# A nanobody against ZapA, substitution by substitution

A glutamate stood out on one strand of our target, the bacterial cell division protein ZapA, because the starting nanobody met both its charged side chain and its backbone. All structures and binding effects here were computed rather than measured, and they may be mistaken.

The target: MKTKVSLTINAKRYDIDVEEDFAHFLTEQMKHDFAFEGNNDLKLLLQAYVRKSLTLYEQEKQMNGLIDRLKNL

The starting binder: EVQLVESGGGLVQPGGSLRLSCAASGFTISSAFMSWVRQAPGKGLEWIGRILIDGGTAYNPSLKSLVTISRDNSKNTLYLQMNSLRAEDTATYYCARSFFLLRGDPNPVRTLVYWGQGTTVTVSS

Numbering runs sequentially along each chain, with no antibody scheme. That glutamate was ZapA's Glu19. The binder's third recognition loop, CDR3, lay along the strand from Tyr14 to Glu19 and paired with its backbone, while the binder's Phe33 leaned in from CDR1.

## Trial 1: Isoleucine in place of Arg97

The binder's Arg97, in CDR3, formed a salt bridge with ZapA's Glu19. Isoleucine here was predicted to weaken binding greatly compared with the start. No reliable pose emerged, plausibly because a short hydrocarbon side chain cannot pair with a carboxylate.

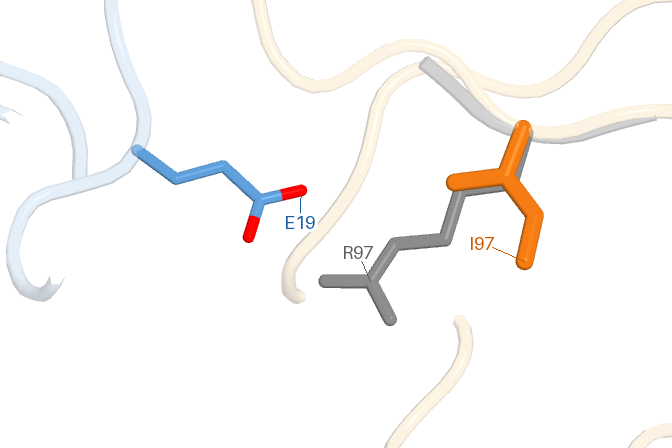
Isoleucine (orange) in place of Arg97 (gray), laid onto the earlier pose, with ZapA's Glu19 (blue). Dashes in these pictures mark polar contacts in a single prediction; a bond that most other predictions lack is treated as absent in the text.

## Trial 2: Tyrosine in place of Ile53, asparagine in place of Arg97

Ile53, in the binder's CDR2, grazed ZapA's Met1, Lys2 and Glu19, while Arg97 supplied the salt bridge. Replacing both sharply diminished predicted binding, and the binder's placement became uncertain. The lost charge was a likely cause, though tyrosine's bulk may have contributed.

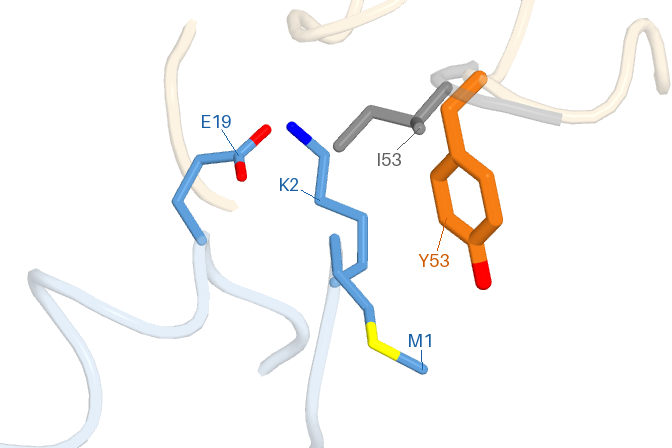
Tyrosine in place of Ile53, with ZapA's Met1, Lys2 and Glu19.

## Trial 3: Proline in place of Phe99, glutamate in place of Arg103

In CDR3, Phe99 paired backbones with ZapA's Glu19. Arg103 did likewise with the target's Asp15, formed a salt bridge with Asp17 and lay against Lys4 despite their shared charge. Predicted binding fell far below the start, with no dependable pose. Either substitution could have been responsible: proline lacks a backbone amide hydrogen, and glutamate would face acidic neighbours.

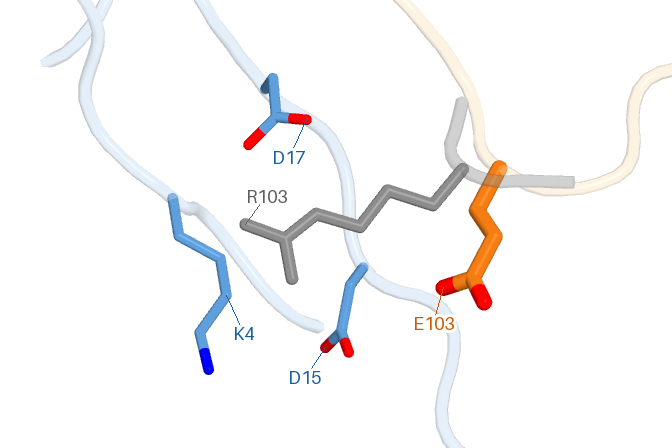
Glutamate in place of Arg103, laid onto the earlier pose, with ZapA's Lys4, Asp15 and Asp17.

## Trial 4: Isoleucine in place of Phe33, leucine in place of Phe99

The binder's Phe33 rested on ZapA's Asp17, Val18 and Glu19, and Phe99 bonded to that glutamate's backbone. These substitutions were predicted to weaken binding severely. The complex was left unresolved, suggesting that hydrophobic character alone could not replace at least one of the rings.

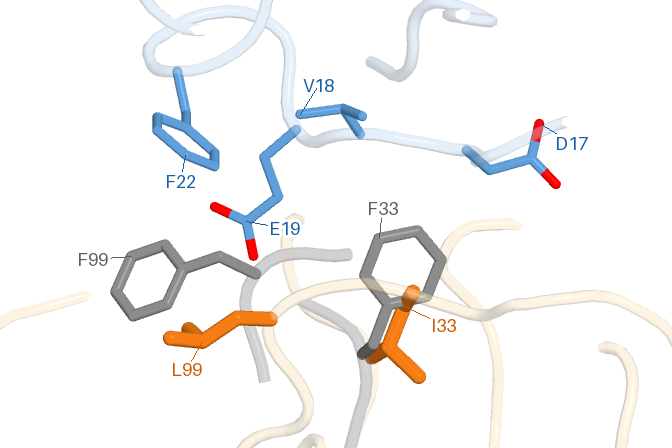
Isoleucine and leucine in place of Phe33 and Phe99, laid onto the earlier pose, with ZapA's Asp17, Val18, Glu19 and Phe22.

## Trial 5: Asparagine in place of Arg103

Here the only residue changed was the arginine lying across ZapA's Lys4, Asp15 and Asp17. The variant was inferior to the start by the score, though less drastically than the preceding ones. Its pose was uncertain; presumably the short, neutral amide gave up both the packing and the salt bridge.

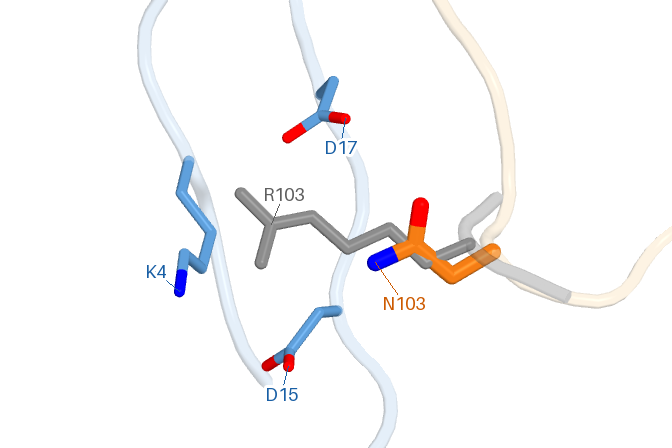
Asparagine in place of Arg103, with ZapA's Lys4, Asp15 and Asp17.

## Trial 6: Serine in place of Phe33, arginine in place of Ser98

The binder's Phe33 covered ZapA's Asp17 through Glu19, whereas Ser98, in CDR3, only brushed Glu19. This pair was predicted to diminish binding greatly, and no clear arrangement resulted. Serine may have left a gap, or arginine may have crowded the loop.

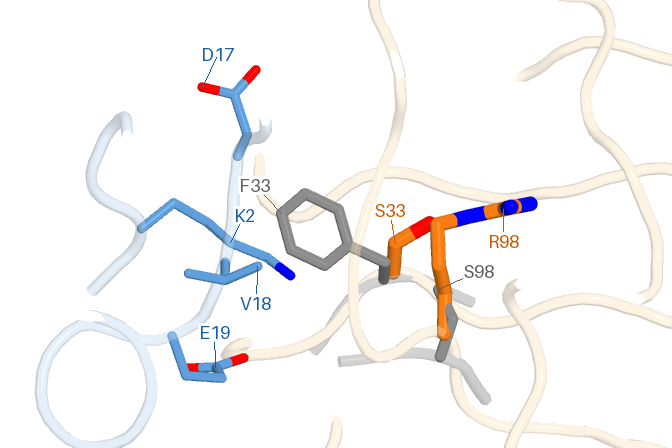
Serine and arginine in place of Phe33 and Ser98, with ZapA's Lys2, Asp17, Val18 and Glu19.

## Trial 7: Aspartate in place of Ser98

What about that serine alone, with its glancing contact on ZapA's Glu19? Aspartate was far inferior by the score and yielded no trustworthy pose. An acid here might have repelled Glu19 or disturbed the shape of CDR3.

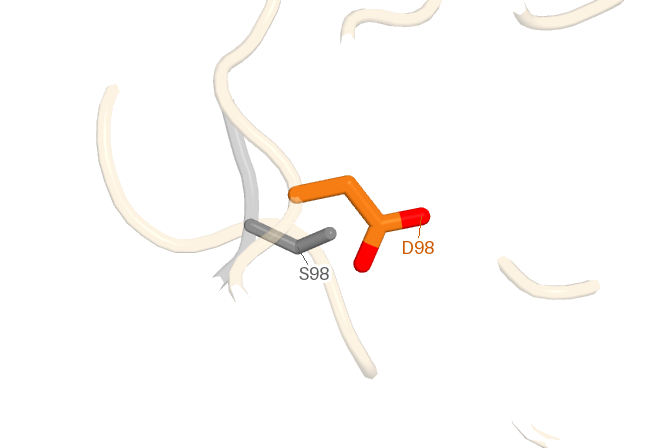
Aspartate in place of Ser98, laid onto the earlier pose, with no target residue close enough to draw.

## Trial 8: Serine in place of Phe100, asparagine in place of Arg103

Phe100, in CDR3, sat against ZapA's hydrophobic Ile16 and Val18, while Arg103 engaged the target's Asp15 and Asp17. Predicted binding weakened greatly relative to the start, and the binder found no settled position. Since asparagine alone had cost less, losing the ring probably added to the damage.

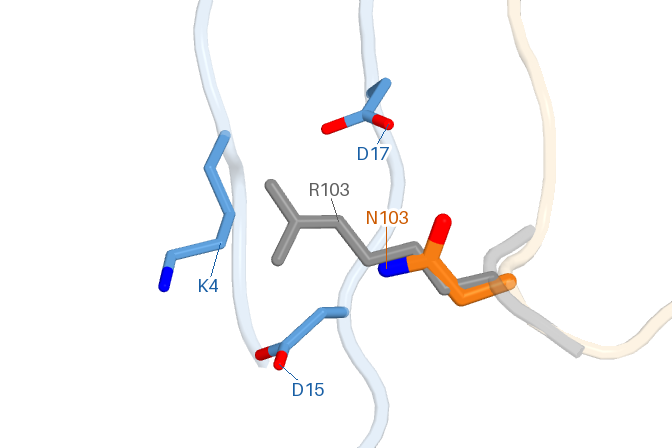
Asparagine in place of Arg103, with ZapA's Lys4, Asp15 and Asp17.

## Trial 9: Lysine in place of Arg97

This trial offered ZapA's Glu19 a different positive partner for its salt bridge. Lysine was predicted to weaken binding severely. With no reliable contacts to inspect, we could only infer that charge was insufficient, and that arginine's reach or its flat, hydrogen-bonding guanidinium group mattered.

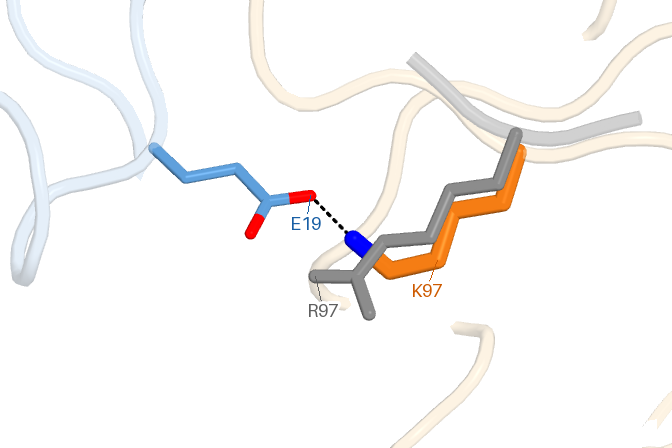
Lysine in place of Arg97, with ZapA's Glu19.

## Trial 10: Tyrosines in place of Ala32 and Leu101

Ala32, in CDR1, skimmed ZapA's Glu19, and Leu101, in CDR3, paired backbones with the target's Asp17. The variant was far inferior to the start by the score and could not be placed with confidence. Either ring might have been too large for its surroundings.

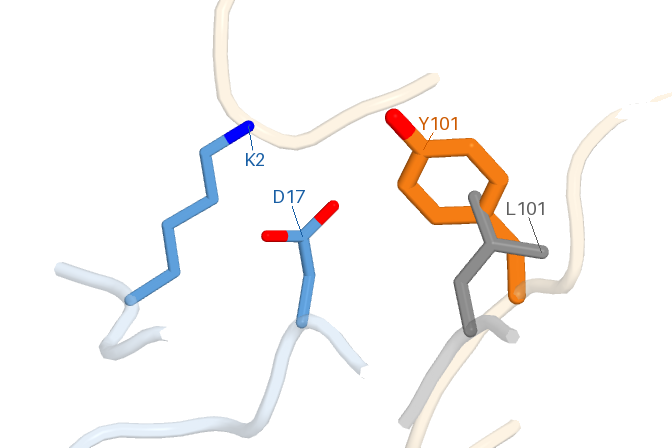
Tyrosine in place of Leu101, laid onto the earlier pose, with ZapA's Lys2 and Asp17.

## Trial 11: Histidine in place of Ser98, methionine in place of Phe99

Both binder residues met ZapA's Glu19, the serine lightly and the phenylalanine through its backbone. Predicted binding diminished steeply, leaving the pose in doubt. Methionine can make the same backbone bond, so the trouble probably lay in histidine's size or the missing phenyl ring.

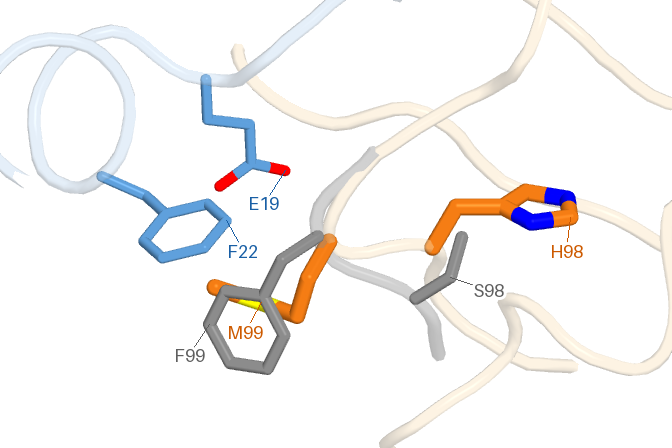
Histidine and methionine in place of Ser98 and Phe99, with ZapA's Glu19 and Phe22.

## Trial 12: Lysine in place of Arg103

This substitution put an amine where arginine had paired with ZapA's Asp17 and lain against Lys4 and Asp15. It was predicted to weaken binding greatly, and no convincing complex formed. Arginine's shape apparently mattered beyond its charge. The contacts did not explain why lysine fared worse than neutral asparagine.

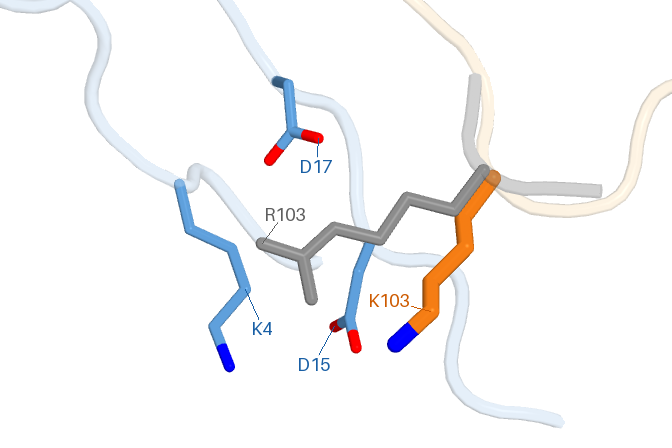
Lysine in place of Arg103, with ZapA's Lys4, Asp15 and Asp17.

## Trial 13: Asparagines in place of Phe33 and Leu102

Leu102, in CDR3, leaned on ZapA's Tyr14, and Phe33 on the target's Asp17 through Glu19. By the score, the result was far inferior to the start, which remained the best design so far. No firm pose appeared, perhaps because small polar amides supplied too little packing surface.

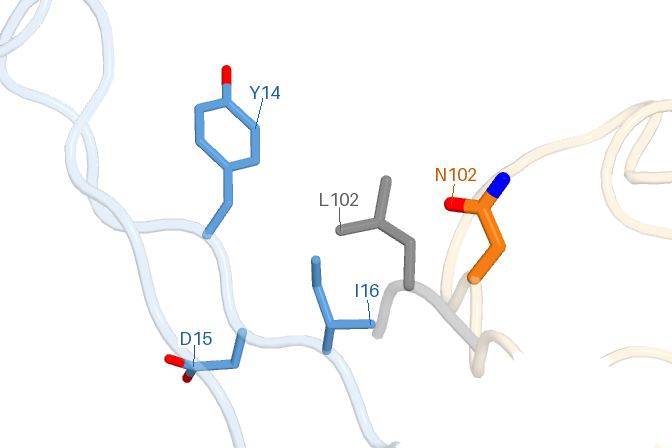
Asparagine in place of Leu102, laid onto the earlier pose, with ZapA's Tyr14, Asp15 and Ile16.

## Trial 14: Threonine in place of Leu101, isoleucine in place of Leu102

The first leucine bonded to the backbone of ZapA's Asp17, and the second touched its Tyr14. Together, the substitutions were predicted to boost binding, and both were carried forward.

Thr101 kept the backbone bond, Ile102 settled against the target's Ile16, and the binder's Phe99 gained packing against Glu19. Both new residues branch at the beta carbon, which favors an extended backbone and may have steadied the strand pairing. Neither was tested alone.

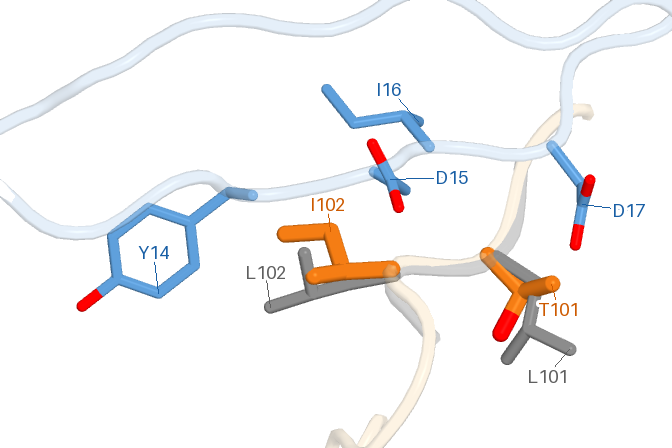
Threonine and isoleucine in place of Leu101 and Leu102, with ZapA's Tyr14, Asp15, Ile16 and Asp17.

## Trial 15: Aspartate in place of Gly56

Gly56, in CDR2, had no consistent contact with ZapA. Aspartate was predicted to strengthen binding over the best design so far, and it was kept. It made no lasting contact either, so the contacts did not explain the gain. Longer-range attraction to the target's Lys2 was one possibility.

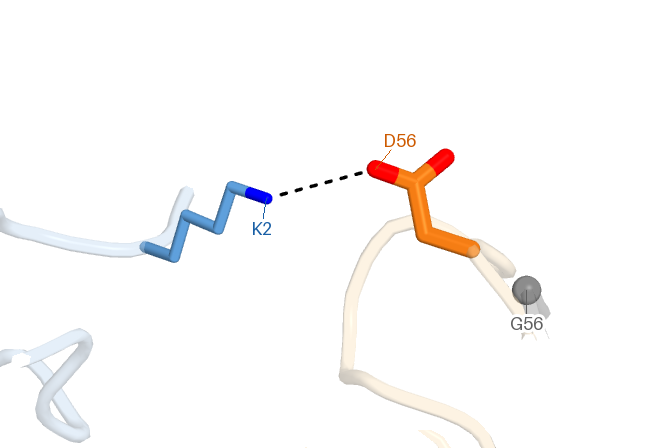
Aspartate in place of Gly56, with ZapA's Lys2.

## Trial 16: Aspartate in place of Leu52, serine in place of Ile53

In CDR2, Leu52 just reached ZapA's Lys2 and Asp17, and Ile53 brushed its Met1 and Glu19. The pair was superior by the score and joined the retained substitutions.

Asp52 lay against Lys2 in a salt bridge, and Ser53 nestled against Met1, hydrogen-bonding to its backbone. The binder's Asp54 traded its salt bridge with Lys2 for a bond to that residue's backbone. Its Phe33 gained a backbone hydrogen bond to ZapA's Glu19, while its Ile102 left Ile16. Small polar residues seemed to suit this end of the target, though their separate contributions were unknown.

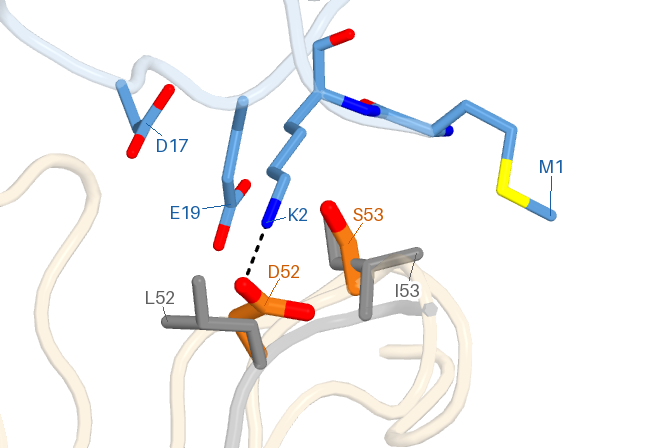
Aspartate and serine in place of Leu52 and Ile53, with ZapA's Met1, Lys2, Asp17 and Glu19.

## Trial 17: Glutamate in place of Ala32, glutamine in place of Asp54

The binder's Ala32 grazed ZapA's Glu19, and Asp54 both touched the target's Lys2 and bonded to its backbone. Predicted binding diminished greatly against the best design so far.

Glu32 found no steady partner, and Gln54 kept only the packing. The binder's Ser53 abandoned Met1 for a hydrogen bond to Glu19, while Phe33 lost its own bond to that glutamate. Repulsion from Glu19, or a longer neutral side chain beside Lys2, may have upset the network.

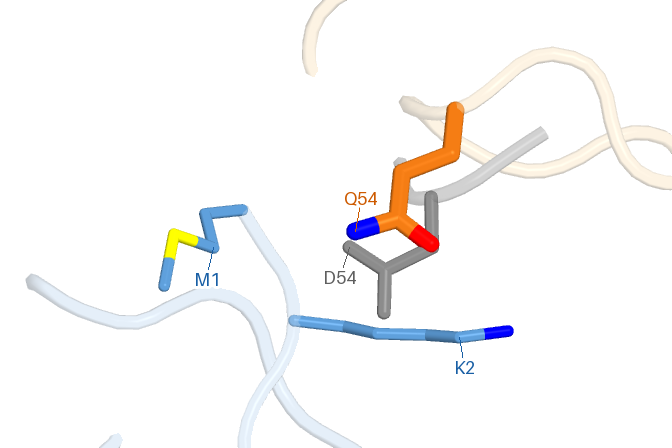
Glutamine in place of Asp54, with ZapA's Met1 and Lys2.

## Trial 18: Threonine in place of Phe33

The binder's Phe33 now spanned ZapA's Lys2, Asp17, Val18 and Glu19. Threonine was predicted to weaken binding and was not kept.

It made only faint contact with Glu19. The binder's Ile102 regained the target's Ile16, but Asp52 lost its packing on Lys2, and Ser53 and Asp54 lost their bonds to ZapA's backbone. The ring had probably helped position CDR2 as well as covering the strand.

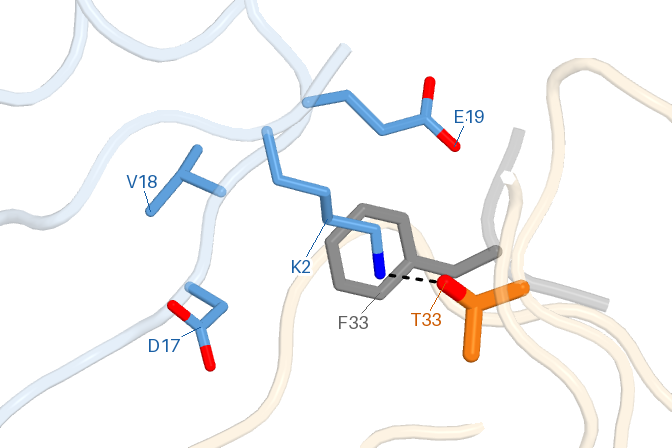
Threonine in place of Phe33, with ZapA's Lys2, Asp17, Val18 and Glu19.

## Trial 19: Tryptophan in place of Ser53, tyrosine in place of Phe100

The binder's Ser53 held ZapA's Met1, and Phe100 covered the target's Ile16 and Val18. By the score, this variant was far inferior to the best design so far.

Tyr100 kept the same partners, and Ile102 again reached ZapA's Ile16. Trp53 spread across Met1, Lys2 and Glu19, but without serine's hydrogen bond. The bonds from the binder's Phe33 and Asp54 also vanished, as did Asp52's packing. Crowding by tryptophan seemed likely, although tyrosine's hydroxyl could have contributed.

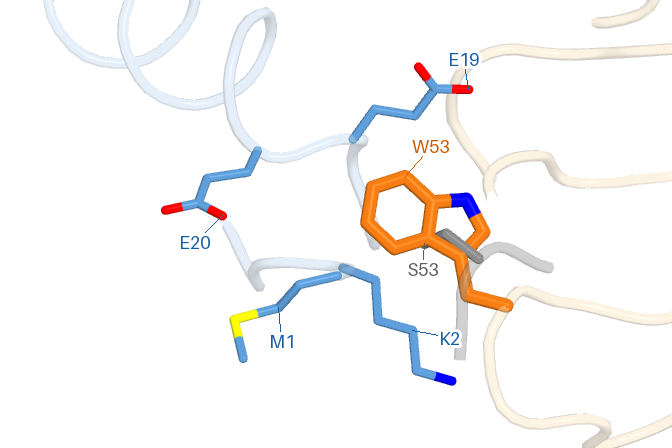
Tryptophan in place of Ser53, with ZapA's Met1, Lys2, Glu19 and Glu20.

## What ZapA wanted from a binder

The overall best came from trial 16 and carried Asp52, Ser53, Asp56, Thr101 and Ile102. It was predicted to bind far more strongly than the start, with moderate confidence in the interface, where Asp56 also formed a salt bridge with ZapA's Lys2.

Its sequence: EVQLVESGGGLVQPGGSLRLSCAASGFTISSAFMSWVRQAPGKGLEWIGRIDSDGDTAYNPSLKSLVTISRDNSKNTLYLQMNSLRAEDTATYYCARSFFTIRGDPNPVRTLVYWGQGTTVTVSS

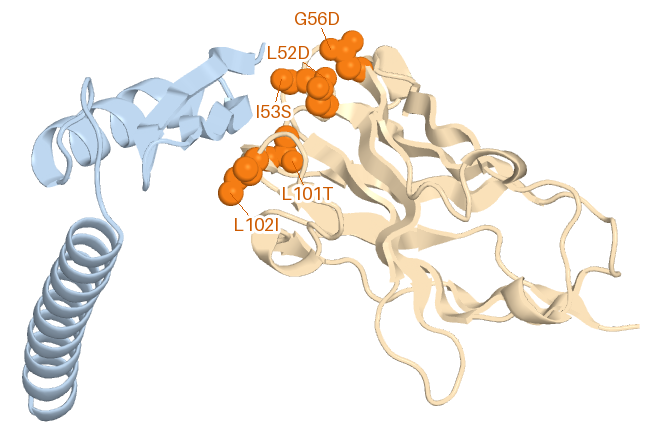
The final complex, with ZapA pale blue, the binder pale orange and side chains that differ from the start as orange spheres.

The predictions favored a CDR3 that paired with ZapA's strand through the backbones of binder positions 99, 101 and 103, with the beta-branched pair at 101 and 102. They favored arginines at 97 and 103, facing the target's Glu19 and Asp17, and phenylalanine at 33. Phenylalanines at 99 and 100 also looked worth keeping, though they were changed only in combination. Around the target's Met1 and Lys2, the preferred CDR2 had small polar side chains: aspartates at 52, 54 and 56, and serine at 53.

The predictions argued against replacing either arginine, even with lysine, against shrinking Phe33, and against aspartate at binder position 98. Less directly, the paired substitutions warned against larger side chains at binder positions 32, 53, 98 and 101.